# Reading a minibinder interface on a DUF7344 protein

The starting design is an 88-residue helical minibinder that lays its first and third helices against a mostly helical face of a DUF7344 domain-containing protein from Halalkalicoccus paucihalophilus.

Target sequence: MTERNPVSPITLSLETIFELLSERRRRYTLYALYETENDGIYLDEPASHVAQLEAPDDQSSTEPVEPYLQEQCLPTLADANVINYDPRTNAVHYWQNPSLEEWVEHAAFKENKLDW

Starting binder: DEDEREEEFFREALEIARKAEALLAAFERGGDVDVIEERFDEVDDLIDSVLDKLEREGENDWFLRHMRRFKDTFKDERERYIERYRRR

Predicted complex (target, then binder):
């Protein structure tokens, strides 16, 4: 009982981190949240950013970004304690998580999606 | 495309993490050693497949280093279990 499991996380488990990053639009949403200031925002800001990230690669998308964020992505991120999300006002508050952000930063770099 | 490769990586990594956790829980319960060894080999093969893909991409990157560390930790847990089993 002296050592931790090989997948034992510090804040978020590796399972949770990998699950959050396993879907392209959710990765783009996390990239948008990673780059935003932490003073509280509304759904339209990350939605606009995700749309910009998709424009060069997916002009034929069949699902609008805002409904995806409202119905699937933001609730999933809230359940994982990455954000607080109020679906009545669409207010979003992003909580920094160093372990998640390290994966997000490297994933965004590999996909060439960082705004530098 | 790189977006597809990253999605594939995270999906495979998720599968590995889930299977590894279930297997390590079985180690703690003291399940059938032969079954546990077979399942360890299956997870180890999945990890090697991901590592091979990362190595073929030609990057000595952060993902590759973390998956190598994960594999080492996973194998250490197996060896510790087998050592306890042999000592009874």
């Amino acid at each position: 009982m002296t050592e931790r499991n090989p997948v034992s996380p510090i804040t978020l488990s590796l399972e949770t981190i990998f699950e959050l990053l396993s879907e392209r639009r959710r990765r783009y949403t996390l990239y948008a949240l990673y780059e935003t200031e932490n003073d509280g925002i509304y759904l339209d800001e990350p939605a606009s950013h995700v749309a910009q990230l998709e424009a060069p690669d997916d002009q034929s998308s069949t699902e609008p970004v805002e409904p995806y964020l409202q119905e699937q992505c933001l609730p999933t991120l809230a359940d994982a304690n990455v954000i607080n999300y109020d679906p009545r006002t669409n207010a979003v508050h992003y909580w920094q998580n160093p372990s998640l952000e390290e994966w997000v930063e490297h994933a965004a770099f590999k996909e060439n999606k960082l705004d530098w | 495309d790189e977006d597809e490769r990253e999605e594939e990586f995270f999906r495979e990594a998720l599968e590995i993490a889930r299977k590894a956790e279930a297997l390590l829980a079985a180690f703690e319960r003291g399940g059938d050693v032969d079954v546990i060894e077979e399942r360890f080999d299956e997870v180890d093969d999945l990890i090697d497949s991901v590592l091979d893909k990362l190595e073929r991409e030609g990057e000595n990157d952060w993902f590759l280093r973390h998956m190598r560390r994960f594999k080492d930790t996973f194998k250490d847990e197996r060896e510790r279990y087998i050592e306890r089993y042999r000592r009874r």

On binder helix 1, Phe10 sits among target Phe18, Leu21 and Trp103, while Asp3 and Glu6 meet a charged patch that includes target Arg24, Arg27 and Glu111. Helix 3 brings binder Trp62, Phe63 and His66 against target Trp103.

Every structure and binding verdict here comes from computation, not experiment. Each mutant is built on and compared with the best design so far, which I call the incumbent.

## Helix 1 and the face it covers

The first mutant, F10W, enlarges binder Phe10, which touches target Phe18, Leu21, Ser22, Arg27, Trp103 and Ala107. Predicted affinity drops sharply. No reliable bound arrangement emerges, perhaps because the two-ring indole is too big for such an enclosed site.

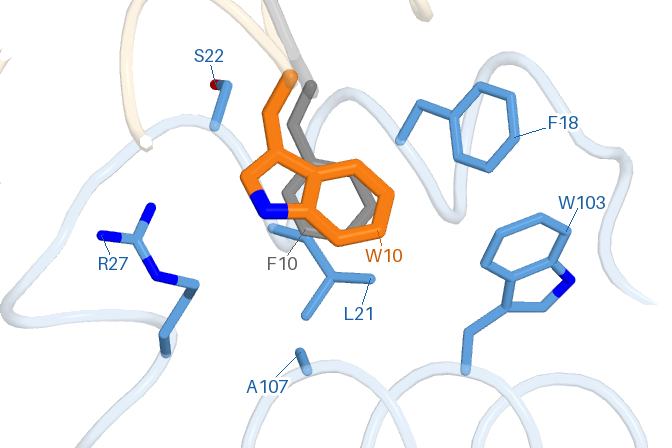
F10W, with the old side chain in gray, the new one in orange, and target residues including Phe18, Leu21 and Trp103 in blue. In every panel, a dashed line is a polar contact in that particular model; the text goes by what most predictions agree on, which may be fewer bonds.

A13F/F70Y changes binder Ala13, which rests against target Phe18, and binder Phe70, which has no steady contact. The pair is predicted to weaken binding greatly, and the binder's placement becomes uncertain. A ring in place of a methyl may crowd target Phe18, though neither swap is tested alone.

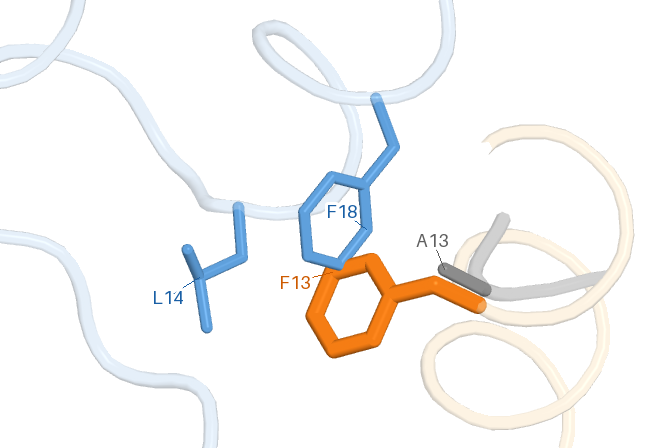
A13F laid onto the earlier design's pose, beside target Leu14 and Phe18.

D3K/E77T alters binder Glu77, which lacks a steady partner, and reverses the charge of binder Asp3. That aspartate touches target Arg24, hydrogen-bonds to Tyr28 and makes a backbone hydrogen bond with Arg27. Carrying both swaps, the binder is badly impaired in modelled binding, with no dependable pose. Repulsion between lysine and the target's arginines is one plausible cause.

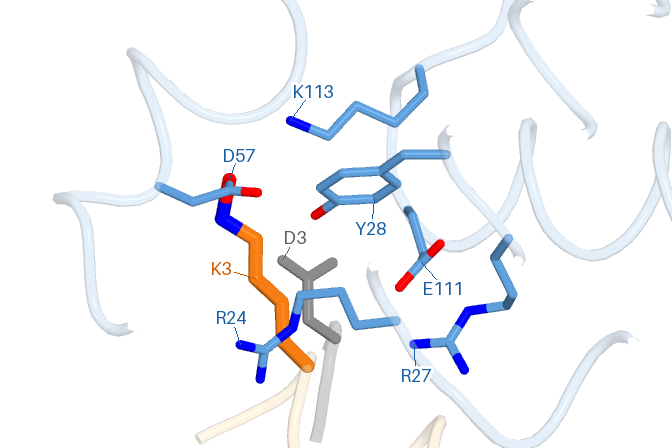
D3K among target Arg24, Arg27, Tyr28, Asp57 and Glu111.

L14F/L24E changes binder Leu14, which lies against target Glu15, Phe18 and Glu19, and binder Leu24, which makes no lasting contact. The prediction is an improvement, and this becomes the incumbent. Binder Phe14 keeps the same neighbors and Glu24 stays unengaged. The broader ring may cover the target helix better, but the credit belongs to the pair.

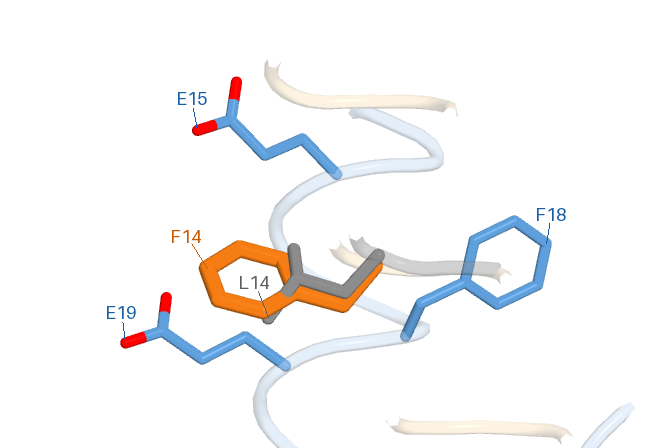
L14F against target Glu15, Phe18 and Glu19.

E2W/F10W puts tryptophans at binder Glu2, now salt-bridged to target Lys110, and at the enclosed binder Phe10. Predicted affinity falls steeply, and the complex cannot be placed with confidence. Since F10W did the same alone, crowding at position 10 could be explanation enough.

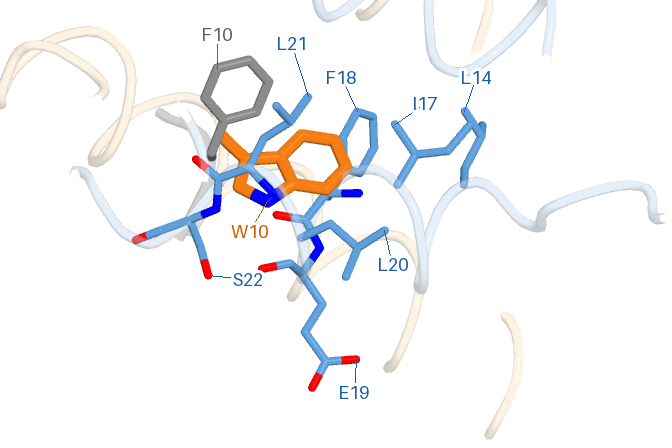
F10W laid onto the earlier design's pose, near target Ile17, Phe18, Leu21 and Ser22.

## Around target Trp103

W62Y shrinks binder Trp62, which leans on target Glu102, Trp103 and His106. This swap is predicted to weaken binding. Tyrosine keeps those neighbors and hydrogen-bonds to Glu102, but binder Phe63 loses contact with target His106. The larger indole probably supports packing that a hydrogen bond cannot replace.

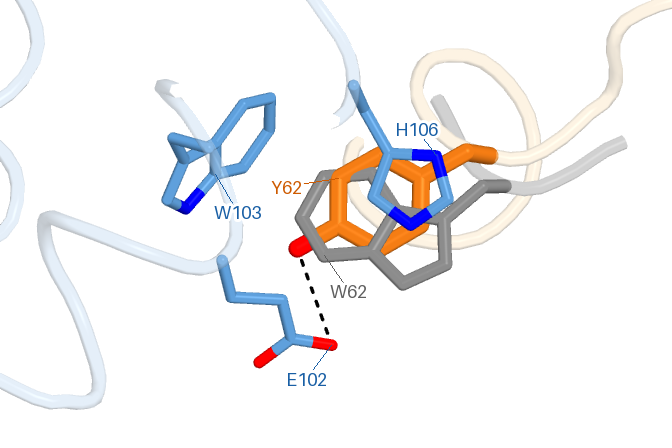
W62Y beside target Glu102, Trp103 and His106.

E2A/F63A trims binder Glu2, the partner of target Lys110, and binder Phe63, which contacts target Trp103, His106, Ala107 and Lys110. With these swaps, computed binding is severely impaired. Binder Ala2 only grazes target Lys110, Ala63 hardly reaches target His106, and binder Glu6 leaves target Ala107. I suspect the gap left by the ring, although the salt bridge disappears too.

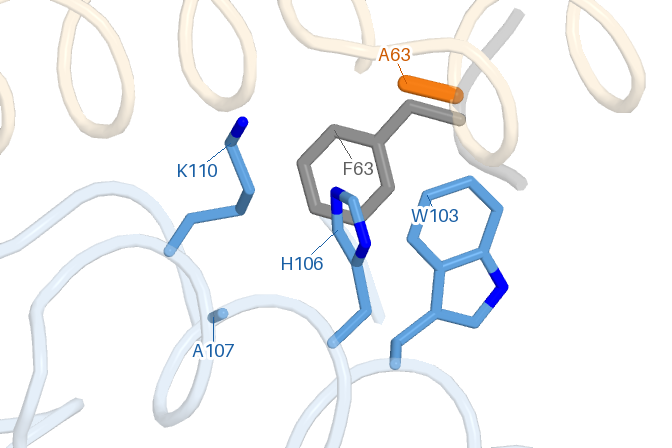
F63A facing target Trp103, His106, Ala107 and Lys110.

F10P replaces the binder ring that spans target Phe18 and Trp103 with proline. The result is a large predicted regression, with no trustworthy pose. Proline offers little packing surface and lacks the backbone NH a helix needs, so it likely empties the site and distorts helix 1.

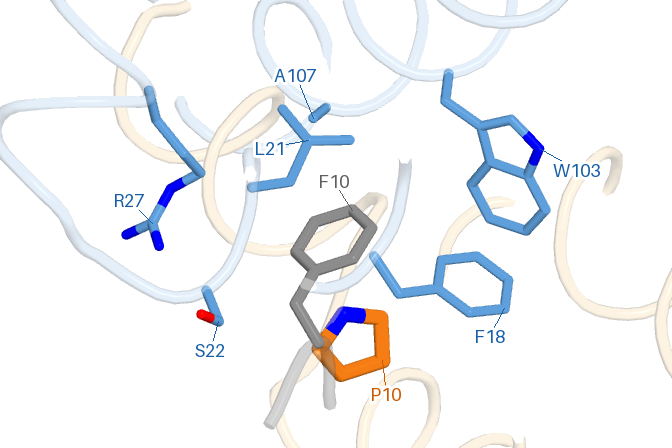
F10P laid onto the earlier design's pose, amid target Phe18, Leu21, Arg27 and Trp103.

H66V changes binder His66, whose only partner is target Trp103. Predicted affinity goes far down, and no convincing complex remains to inspect. Valine is short, branched and a poor helix former, so it may be unable to stand in for a flat ring.

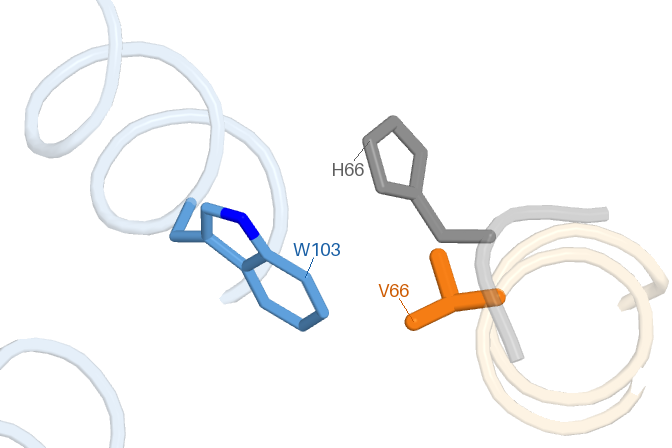
H66V next to target Trp103.

## The charged patch near target Glu111

E6Y puts a ring at binder Glu6, which lies against target Ala107, Lys110 and the like-charged Glu111. The calculation predicts weaker binding. Tyrosine keeps only Lys110, binder Glu2 stops packing there, and binder Asp3 loses its salt bridge to target Arg24. The ring may be too bulky to settle in without shifting its neighbors.

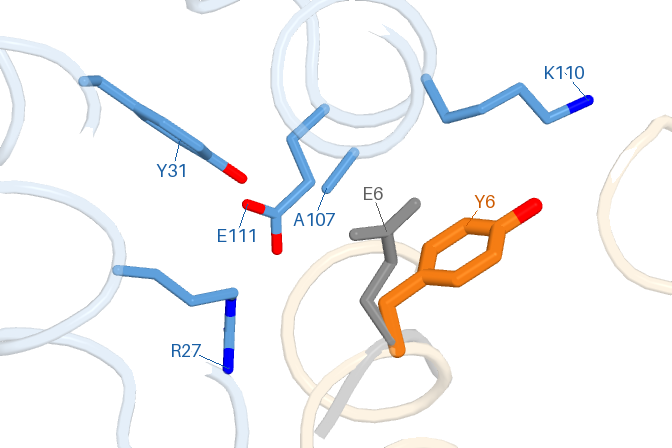
E6Y near target Ala107, Lys110 and Glu111.

D3H/E7A removes two binder acids: Asp3, which engages target Arg24, Arg27 and Tyr28, and Glu7, which brushes target Ser22, Glu23, Arg24 and Arg27. Carrying both, the binder is about unchanged in predicted binding, so the incumbent stays. Binder His3 hydrogen-bonds to target Arg24 and Glu111, Ala7 makes only glancing contact, and binder Glu6 gains a salt bridge to target Arg27. These gains may simply offset the aspartate's lost interactions.

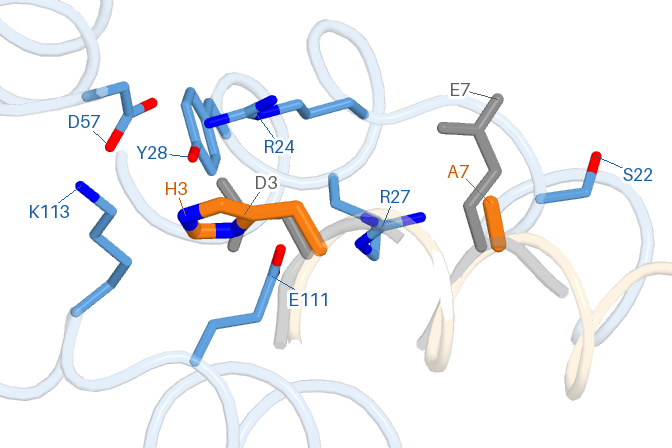
D3H/E7A with target Ser22, Arg24, Arg27, Tyr28 and Glu111.

E6L makes binder Glu6 nonpolar where it meets target Ala107, Lys110 and Glu111. This one is a predicted improvement and becomes the incumbent. Leucine nestles against Ala107 and Glu111, and binder Trp62 gains a hydrogen bond to target His106. It probably removes acid-to-acid repulsion while still fitting a space that tyrosine does not.

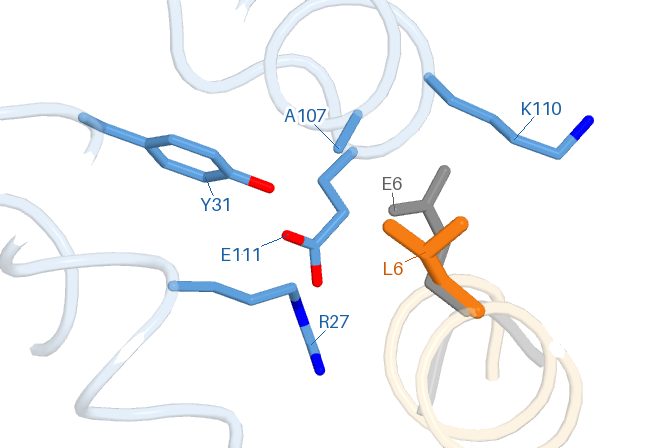
E6L beside target Arg27, Ala107, Lys110 and Glu111.

L6N/A13T adds polarity at binder Leu6, on target Ala107 and Glu111, and at binder Ala13, on target Phe18. Predicted affinity goes down. Asparagine trades leucine's contacts for target Lys110, with a hydrogen bond, while threonine still touches Phe18. Binder Glu7 gains a salt bridge to target Arg27, but binder Phe9 and Phe10 lose target Trp103 and Phe18, respectively. Either swap could be loosening the aromatic packing.

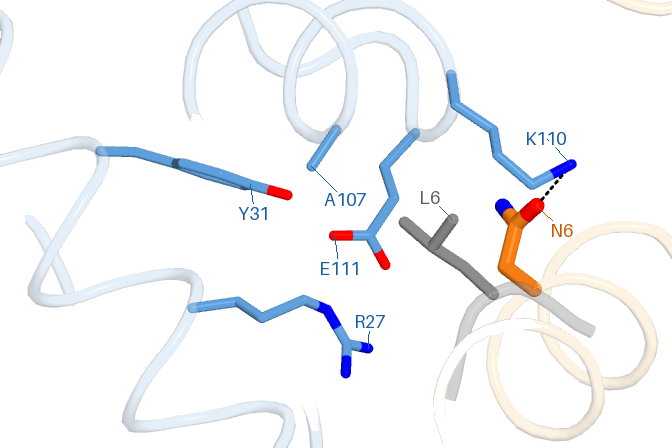
L6N with target Ala107, Lys110 and Glu111.

## The periphery and the binder's N-terminus

E28D shortens binder Glu28, a helix 1 residue without steady target contact. It is predicted to leave binding about the same and is not kept. Aspartate finds no partner either, which likely explains the indifference.

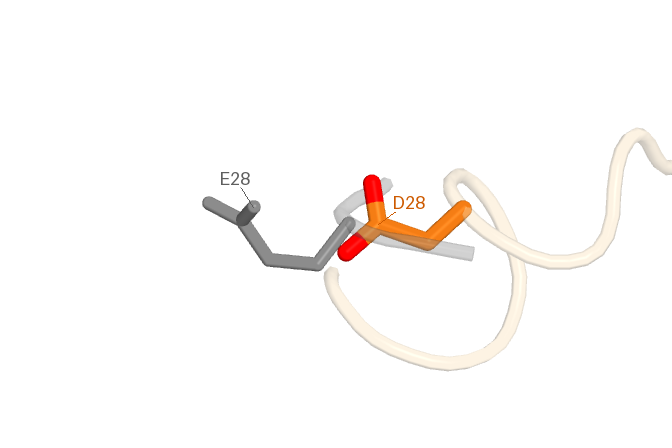
E28D, with no target residue close enough to draw.

N60D adds charge at binder Asn60, a loop residue with no consistent hold on the target. Modelled binding is essentially level with the incumbent, which stays. The aspartate also remains unengaged, and binder Trp62 loses its hydrogen bond to target His106, suggesting that bond matters little.

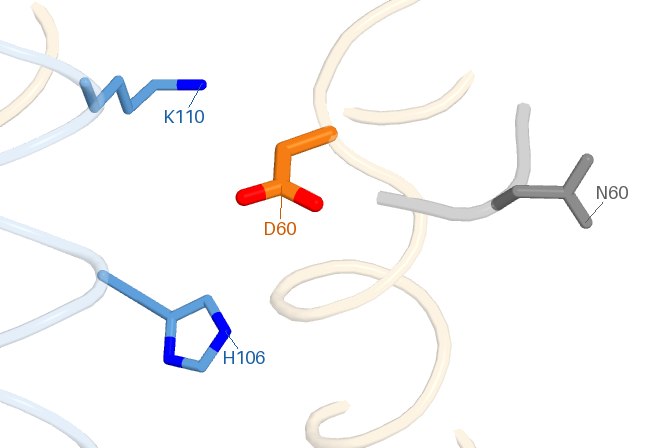
N60D near target His106 and Lys110, with the old binder laid onto the new pose.

D3S neutralizes binder Asp3, which salt-bridges to target Arg24 and bonds to Arg27 and Tyr28 while sitting near target Asp57 and Glu111. It is a predicted gain and takes over as incumbent. Serine keeps the backbone hydrogen bond with Arg27 and hydrogen-bonds to Glu111. Binder Asp1 picks up target Arg24, and binder Leu6 reaches target Arg27. A small neutral donor seems to suit this mixed-charge patch, turning a repulsion into a bond.

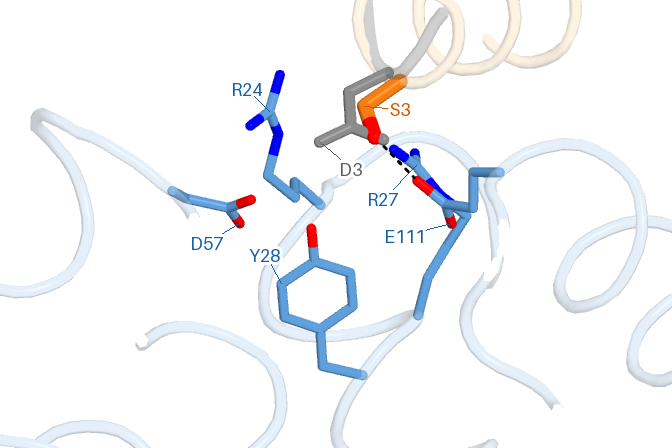
D3S among target Arg24, Arg27, Tyr28, Asp57 and Glu111.

E7D shortens binder Glu7, now salt-bridged to target Arg27. Predicted affinity stays about the same, and the swap is dropped. Aspartate pairs with both target Arg24 and Arg27, but binder Asp1 and Leu6 lose their respective contacts with those arginines. It looks like an exchange of partners with no net benefit.

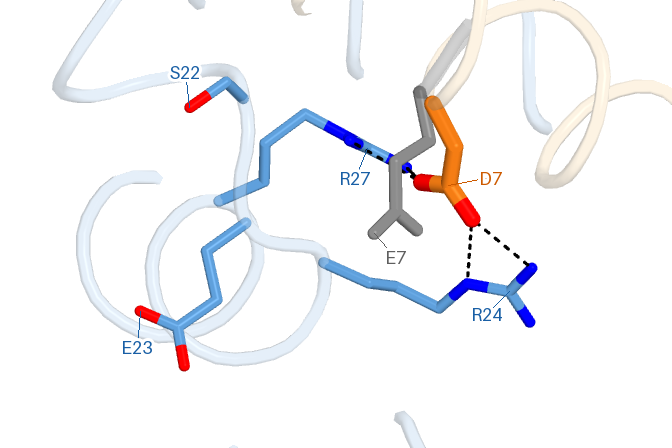
E7D beside target Ser22, Glu23, Arg24 and Arg27.

## The whole interface

The best design carries D3S/E6L/L14F/L24E. Its interface is confidently modelled, and it is predicted to bind far better than the start.

Final binder: DESERLEEFFREAFEIARKAEALEAAFERGGDVDVIEERFDEVDDLIDSVLDKLEREGENDWFLRHMRRFKDTFKDERERYIERYRRR

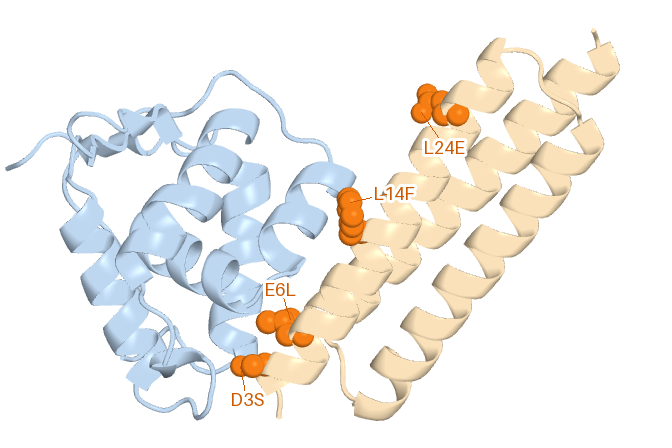
The final complex, with the target pale blue, the binder pale orange, and side chains that differ from the start as orange spheres.

The predictions favor an aromatic core fitted closely around target Phe18 and Trp103. On the binder, that means keeping Phe10, Trp62 and His66. Paired swaps also point toward keeping Phe63 and a small Ala13, and toward phenylalanine at 14. Near target Glu111, they favor a medium aliphatic side chain at binder position 6 and a small neutral hydrogen-bonder at 3, with binder acids at 1 and 7 meeting the target's arginines.

They disfavor tryptophan or proline at binder position 10, tyrosine at 6 or 62, valine at 66, and possibly lysine at 3 or asparagine at 6. Conservative swaps at binder positions 28 and 60, which have no steady contact, are expected to buy little.